# Tuning a nanobody against a CdiI C-terminal domain

The surface this nanobody covers is a stretch of β-strands and adjoining loops, where acidic side chains lie among leucines and other nonpolar groups. It belongs to the target, a CdiI C-terminal domain-containing protein from Enterobacterales.

Target sequence: MDNLLLSWSTLQNGGSEKYPSWERVNNLLHSLKINSGCVTIDYLDNEGYLLSELQVRMDNGIYLVTMLDENDEIFTFWDPTQSNDKIDILGDYWPARQLTKDFDFVVKVFKEFFDTGNVSKELLN

Starting nanobody: QLQLVESGGGLVQAGGSMRLSCAASRNIPRYTMGWHRQAPGKQRELVAKIFRRKTDYADSVKGRFTISRDNTKNTVYLQMNSLKVEDTAVYYCAARLKLTGVEYWGQGTQVTVSS

Modelled complex:
Amino acid sequence: MDNLLLSWSTLQNGGSEKYPSWERVNNLLHSLKINSGCVTIDYLDNEGYLLSELQVRMDNGIYLVTMLDENDEIFTFWDPTQSNDKIDILGDYWPARQLTKDFDFVVKVFKEFFDTGNVSKELLN
Amino acid sequence: QLQLVESGGGLVQAGGSMRLSCAASRNIPRYTMGWHRQAPGKQRELVAKIFRRKTDYADSVKGRFTISRDNTKNTVYLQMNSLKVEDTAVYYCAARLKLTGVEYWGQGTQVTVSS
């Protein structure tokens, strides 16, 4: 079992859980469809240091998905057909081109990260 | 929002040691955690920072101060050895989210080094 830490935060509640099942992660992702907040998976080494991290933030039906890899590089969703207009996501402003309304995409990214600790550049770049 | 609470400050004689603690209200693996200090009439300056296992120190404290973290307690520490009068300042814990530049700050804890 990989050393995973699941964390979540909404306006109403939050928590963390070590060694989550995919079912647990998926249930939290589905709760984000109607509850603004964030869900994070951290891959940790044996000493508890971060190897990589995937997070989704949802606000008003809009998702921001970010990954931090082992080399301190940050990856996001990217749609060059969208504007650079900034949109407020949980108090932080992000270009619309880095945001998505596609929940199925979010689940796909989280499943790949859950399974491997990384996400292909076709999904995040 | 992330809340940071410093503790461990106080009065210490020059040459002494002191350890500061910063308790975070939630998991912090994504943040660069740091200690800053501000002496009276001076600008706030970075003392030490840590992200993952990478640490960085101001030249004035290198070799005397050590930043560390306890991942099970969401706590960051600053071990200060060989303290000097010029280390007297309010010490602040800070967290910075690399992706957005968003910063969170503690209330500060006073460190006073007497000769």

All structures and changes in binding described here are computed, and none has been checked by experiment. Numbering runs sequentially along each chain, without an antibody scheme. Substitutions are always in the nanobody, and each variant is compared with the template, the best design so far.

## 1. Positions 30 and 53

What happens with tyrosine in place of Arg30 and leucine in place of Arg53?

Result: The variant is predicted to bind more weakly. In the template, Arg30 of CDR1 forms a salt bridge with target Glu53, while Arg53 of CDR2 pairs with target Asp45 and Glu47. Both charges are removed, but the variant has no reliable pose and the two effects cannot be separated.

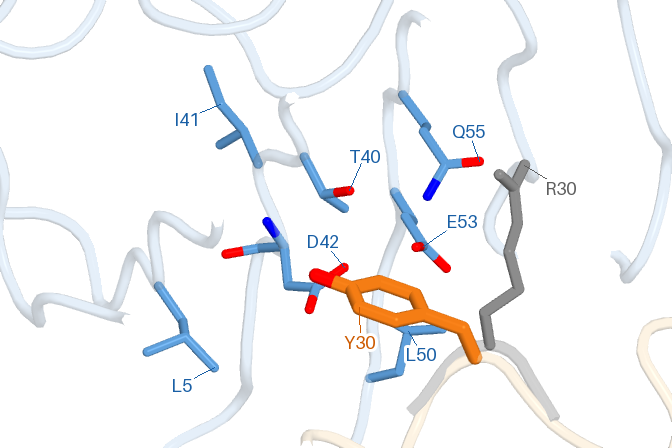
Tyrosine (orange) in place of Arg30 (gray), laid onto the template's pose, with target residues including Asp42, Glu53 and Gln55 in blue. Throughout, dashed lines are the polar contacts of just the one model drawn; the discussion ignores those that don't recur across predictions.

## 2. Position 53

How does histidine in place of Arg53 fare?

Result: Weaker binding is predicted. Arginine reaches target Asp45 and Glu47 while resting against target Tyr49. Histidine is shorter and mostly uncharged, so it probably cannot sustain those salt bridges, although its placement is uncertain.

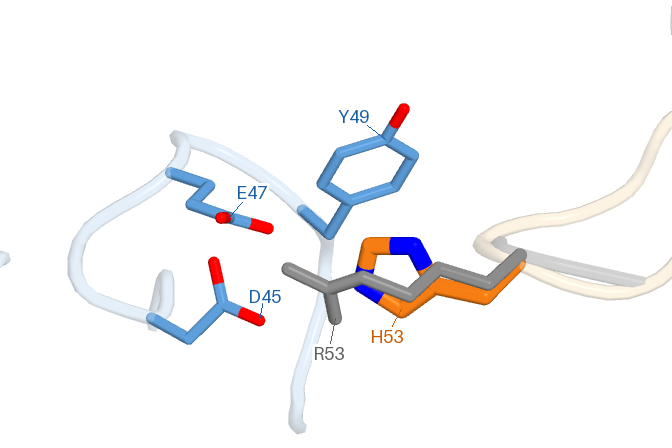
Histidine in place of Arg53, laid onto the template's pose beside target Asp45, Glu47 and Tyr49.

## 3. Position 29

What is the effect of aspartate in place of Pro29?

Result: This variant is expected to bind more weakly. Pro29 in CDR1 lies against target Leu50. No dependable pose emerges for the variant, but a carboxylate plausibly suits neither that nonpolar contact nor the acidic surroundings.

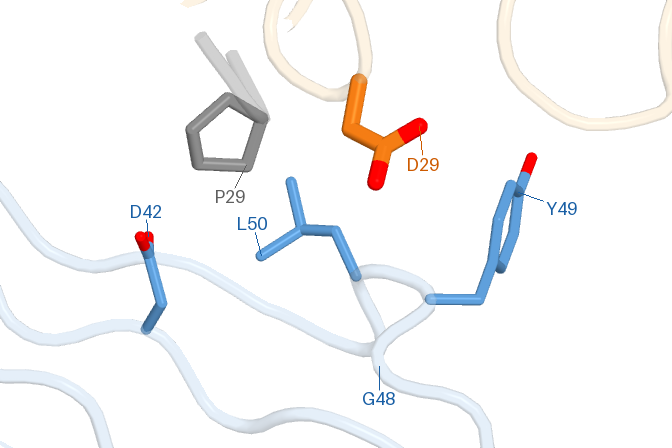
Aspartate in place of Pro29, with target Asp42, Tyr49 and Leu50.

## 4. Position 30

What does leucine in place of Arg30 do?

Result: Predicted binding weakens. Leucine can make neither arginine's salt bridge to target Glu53 nor its hydrogen bond to target Gln55. That loss seems to outweigh any relief from repulsion by target Arg57, though the variant cannot be placed with confidence.

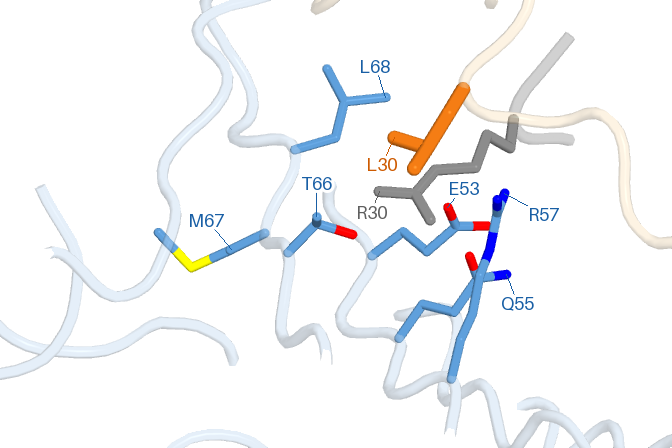
Leucine in place of Arg30, with target Glu53, Gln55 and Arg57.

## 5. Position 53

How does serine in place of Arg53 compare?

Result: The nanobody is predicted to bind more weakly. Its pose is unresolved, but serine lacks the charge and reach to pair with target Asp45 and Glu47. Together with the histidine variant, this suggests that the acidic loop prefers a long, positive partner.

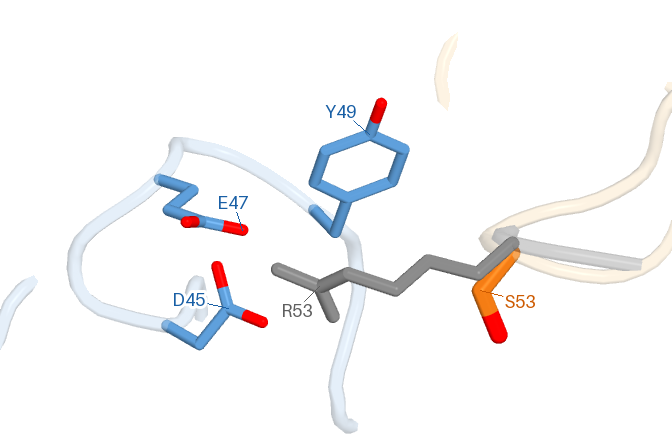
Serine in place of Arg53, laid onto the template's pose beside target Asp45, Glu47 and Tyr49.

## 6. Positions 97 and 102

What follows from glycine in place of Leu97 and threonine in place of Val102?

Result: The variant is predicted to bind much more tightly and becomes the template. The old CDR3 residues only graze the target, Leu97 at Arg57 and Val102 at Asp92, and neither replacement makes a lasting contact.

Elsewhere, nanobody Arg30 gains a hydrogen bond to target Ser7 and a salt bridge to target Asp42. Nanobody Phe51 trades contact with target Asp72 for target Leu50, while nanobody Pro29 and Leu99 leave target Leu50 and Trp94, respectively. A reshaped CDR3 may let the whole nanobody seat differently, but neither substitution can be credited alone.

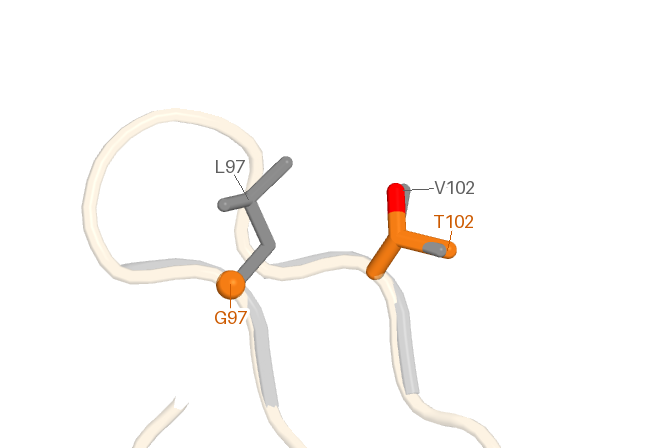
Glycine in place of Leu97 and threonine in place of Val102, with the old nanobody laid onto the new pose and no target residue near enough to draw.

## 7. Position 30

What happens with threonine in place of Arg30?

Result: Binding is computed to be weaker. Threonine still touches target Asp42 and Glu53, but loses the salt bridges to them and the hydrogen bond to target Ser7. Simply occupying this acidic site appears insufficient.

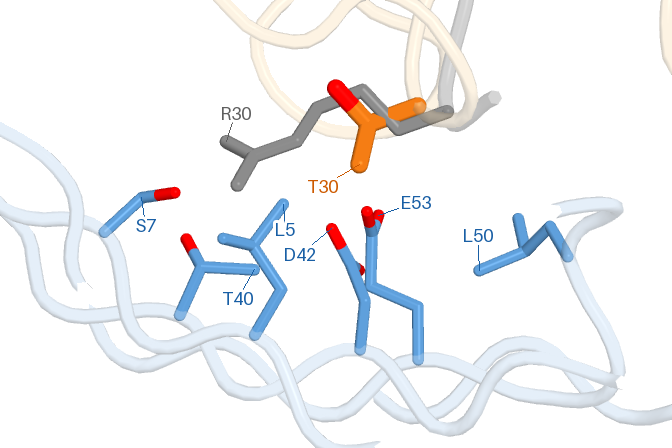
Threonine in place of Arg30, with target Ser7, Asp42 and Glu53.

## 8. Position 52

What is the effect of alanine in place of Arg52?

Result: The variant is predicted to bind far more weakly. Arg52 in CDR2 hydrogen-bonds to the target backbone at Leu50, Leu51, Asp69 and Glu70, and forms a salt bridge with target Asp72. A methyl group can supply none of this, which probably explains the drop, although no trustworthy pose is available.

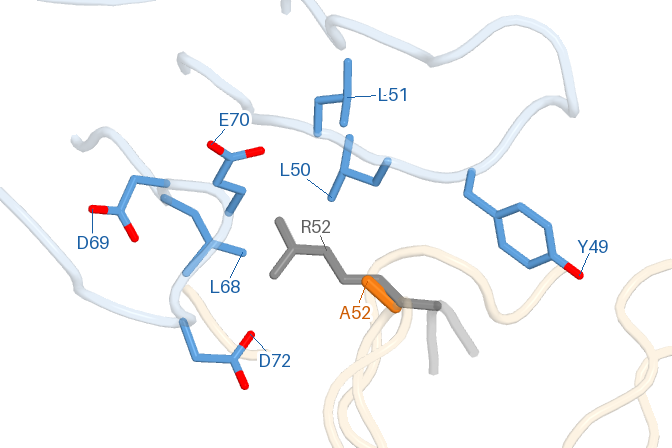
Alanine in place of Arg52, with target Leu50, Leu51, Asp69, Glu70 and Asp72.

## 9. Position 52

How does serine in place of Arg52 fare?

Result: Much weaker binding is predicted. Of arginine's network, serine keeps only the hydrogen bond to the backbone of target Leu50. A small hydroxyl apparently cannot span the site as a guanidinium group does, and new contact between nanobody Phe51 and target Asp72 does not compensate.

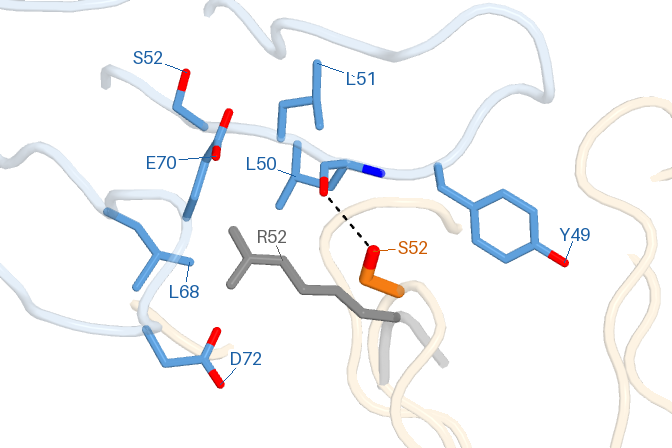
Serine in place of Arg52, with target Leu50, Leu51, Glu70 and Asp72.

## 10. Position 55

What does proline in place of Thr55 do?

Result: This variant is predicted to bind more tightly, and the proline is carried forward. Neither residue holds a steady contact with the target, so contacts do not explain the gain. Proline restricts the backbone and might stabilize a useful shape of CDR2.

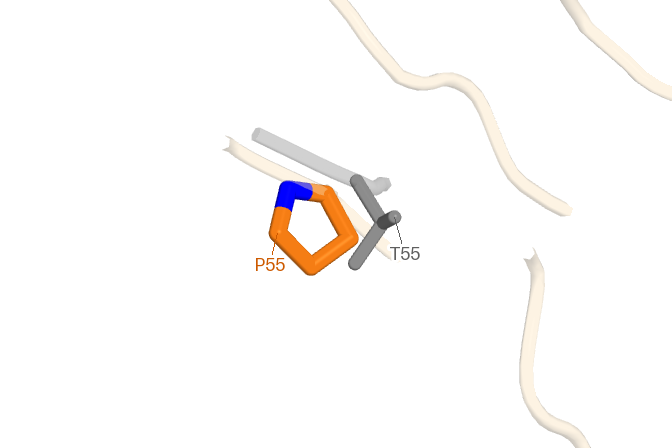
Proline in place of Thr55, with no target residue near enough to draw.

## 11. Position 100

How does serine in place of Thr100 compare?

Result: Predicted binding is essentially unchanged, and the template keeps threonine. Both CDR3 residues merely brush target Gln55 and Arg57. A faint contact with target Asp92 disappears and nanobody Leu99 picks up target Met67, so threonine's methyl group seems to matter little overall.

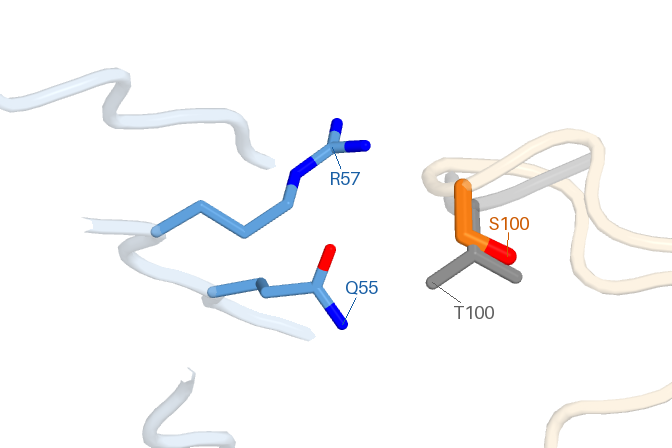
Serine in place of Thr100, with target Gln55 and Arg57.

## 12. Positions 52 and 53

What follows from lysine in place of Arg52 and serine in place of Arg53?

Result: The nanobody is expected to bind far more weakly. Lysine keeps the charge but probably cannot reproduce arginine's spread of hydrogen bonds to the target backbone, and serine cannot form salt bridges with target Asp45 and Glu47. The pose is uncertain, and lysine's own share of the loss is unknown.

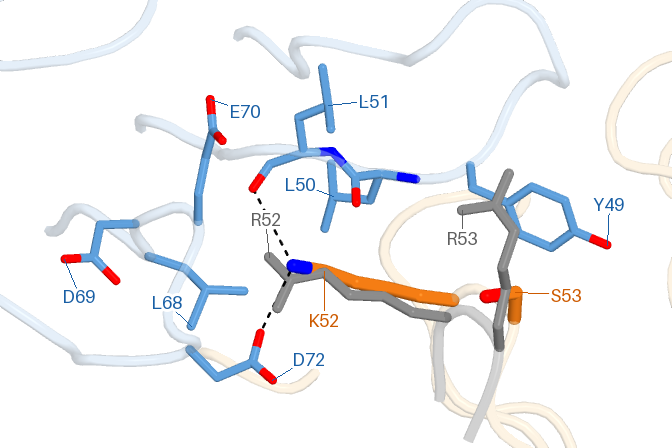
Lysine in place of Arg52 and serine in place of Arg53, with target Tyr49, Leu50, Glu70 and Asp72.

## 13. Position 29

What happens with valine in place of Pro29?

Result: The variant is predicted to bind about as tightly as the template, which is retained. Valine rests against target Leu44 just as proline now does, though framework Asn71 loses its packing against target Gly48. Set beside the earlier aspartate variant, this suggests that a compact nonpolar side chain is enough.

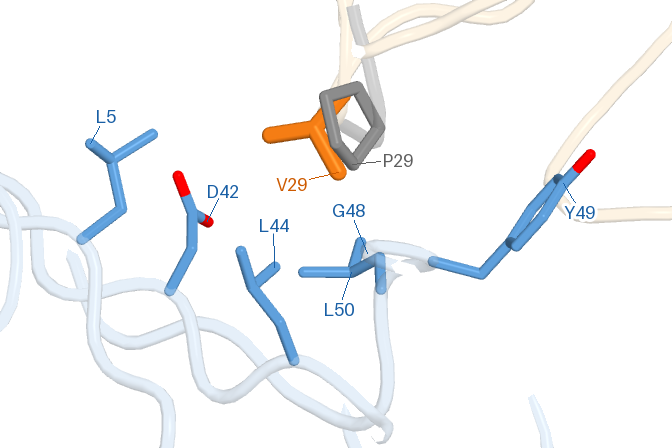
Valine in place of Pro29, with target Leu44, Gly48 and Leu50.

## 14. Position 26

What is the effect of threonine in place of Arg26?

Result: Tighter binding is predicted, and this variant becomes the template. Arg26 in CDR1 has no stable partner on the target, and threonine only skims target Ser16. So light a contact does not readily account for the improvement.

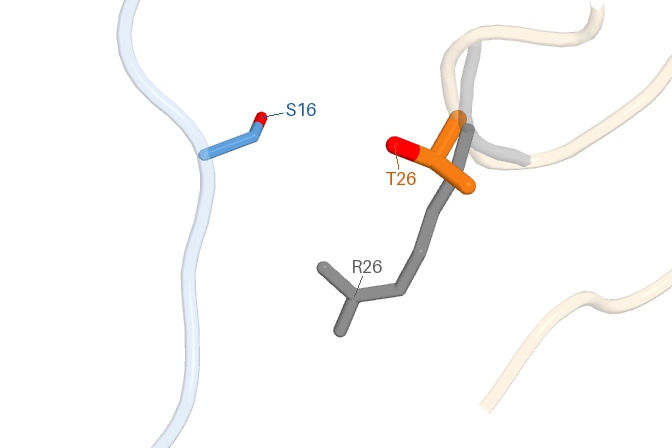
Threonine in place of Arg26, with target Ser16.

## 15. Positions 98 and 100

How do arginine in place of Lys98 and proline in place of Thr100 fare together?

Result: The variant is predicted to bind more weakly. Lys98 in CDR3 lies against target Leu68, whereas arginine pairs with target Glu53 and approaches the like charge of target Arg57. Proline settles against target Gly91 and Asp92.

Nanobody Arg30 loses its own salt bridge to target Glu53, and nanobody Leu99 loses contact with that glutamate as well as its backbone hydrogen bond to target Arg57. The new arginine may compete for an acid already in use, outweighing gains such as a salt bridge from nanobody Lys54 to target Asp72, but the proline could also be responsible.

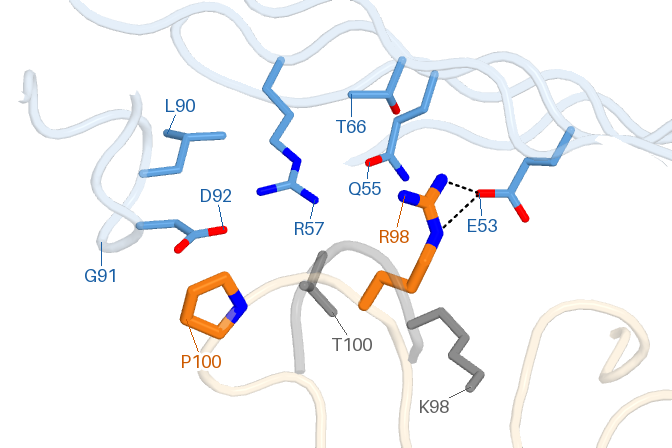
Arginine in place of Lys98 and proline in place of Thr100, with the old nanobody laid onto the new pose near target Glu53, Arg57, Gly91 and Asp92.

## 16. Position 98

What does tyrosine in place of Lys98 do?

Result: Modelled binding weakens. Tyrosine keeps the contact with target Leu68, adds target Asp72 and Ile74, and hydrogen-bonds to that aspartate's backbone. However, neighbouring Leu99 loses its backbone hydrogen bond to target Arg57. The ring may displace CDR3, and removing a positive charge near an acidic surface may also be costly.

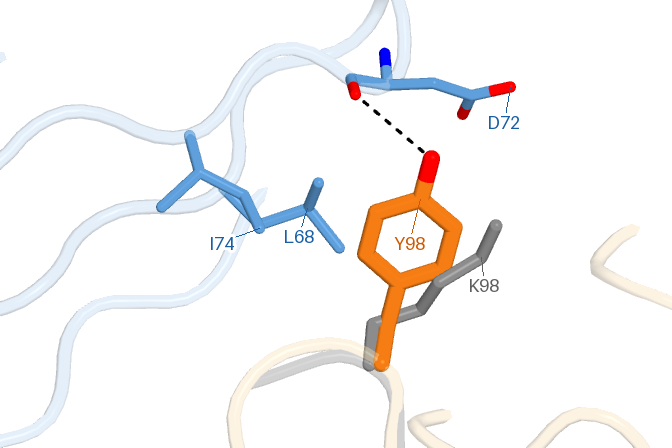
Tyrosine in place of Lys98, with target Leu68, Asp72 and Ile74.

## 17. Position 99

How does histidine in place of Leu99 compare?

Result: This variant is predicted to bind much more weakly. Leucine nestles among target Glu53, Thr66, Leu68 and Ile74. Histidine hydrogen-bonds to target Glu53 and Thr66, but gives up the nonpolar partners and the backbone bond to target Arg57. Nanobody Arg30 and Phe51 also lose some packing. Polar bonds seem a poor exchange for hydrophobic fit here.

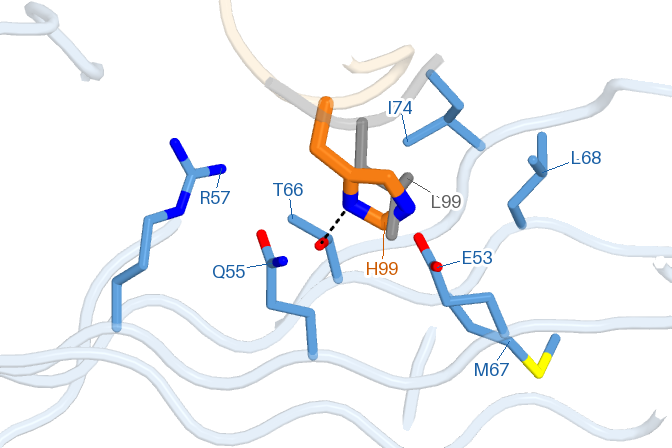
Histidine in place of Leu99, with target Glu53, Gln55, Thr66, Leu68 and Ile74.

## 18. Position 30

What happens with asparagine in place of Arg30?

Result: Predicted binding falls sharply. Asparagine stays against target Asp42 and Glu53 and hydrogen-bonds to the latter, but the salt bridges and the bond to target Ser7 are gone. As with the other neutral replacements here, lost charge and reach are the likely cause.

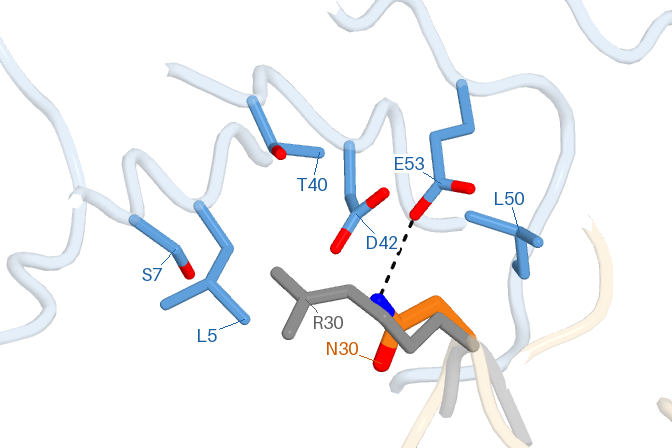
Asparagine in place of Arg30, with target Ser7, Asp42 and Glu53.

## 19. Position 99

What is the effect of methionine in place of Leu99?

Result: The nanobody is predicted to bind more weakly. Methionine keeps leucine's packing partners and adds target Met67, yet the backbone hydrogen bond to target Arg57 disappears. Staying nonpolar may explain why it costs less than histidine, while leucine's branched shape may position the loop better.

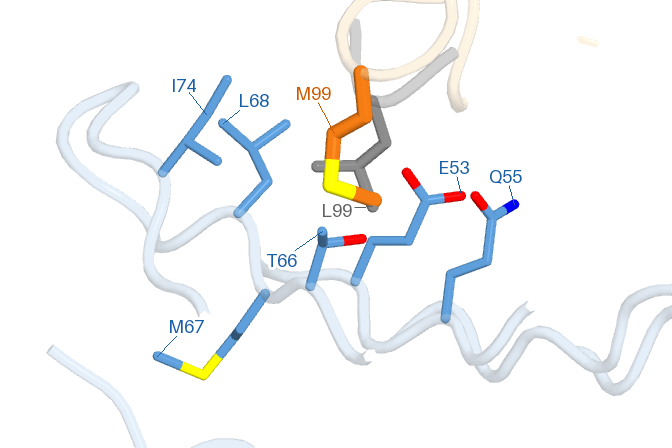
Methionine in place of Leu99, with target Glu53, Thr66, Met67, Leu68 and Ile74.

## What the target wants from a binder

The best design overall is variant 14, which is predicted to bind much more tightly than the starting nanobody. It carries threonine in place of Arg26, proline in place of Thr55, glycine in place of Leu97 and threonine in place of Val102.

Final nanobody: QLQLVESGGGLVQAGGSMRLSCAASTNIPRYTMGWHRQAPGKQRELVAKIFRRKPDYADSVKGRFTISRDNTKNTVYLQMNSLKVEDTAVYYCAARGKLTGTEYWGQGTQVTVSS

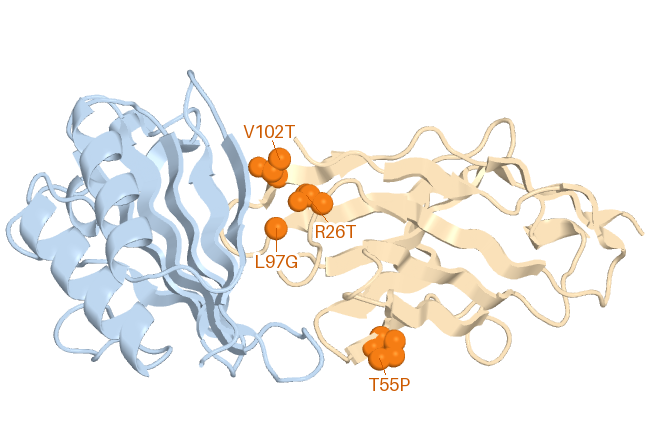
The final complex, with the target in pale blue, the nanobody in pale orange and the side chains that differ from the start as orange spheres.

The predictions favor arginine at nanobody positions 30, 52 and 53. Arg30 pairs with target Asp42 and Glu53, Arg52 engages the target backbone and target Asp72, and Arg53 meets target Asp45 and Glu47. Around them, the predictions favor leucine at 99 against target Thr66, Leu68 and Ile74, lysine at 98, and a compact nonpolar residue at 29.

The predicted gains come from positions with little direct contact: threonine at 26, proline at 55, and glycine at 97 together with threonine at 102. The changes to avoid are shortening or neutralizing the interface arginines, putting an acid at 29 or a polar ring at 99, and adding CDR3 contacts at the expense of existing ones. Every variant that loses the backbone hydrogen bond from nanobody position 99 to target Arg57 is predicted to bind more weakly, even when it makes new contacts.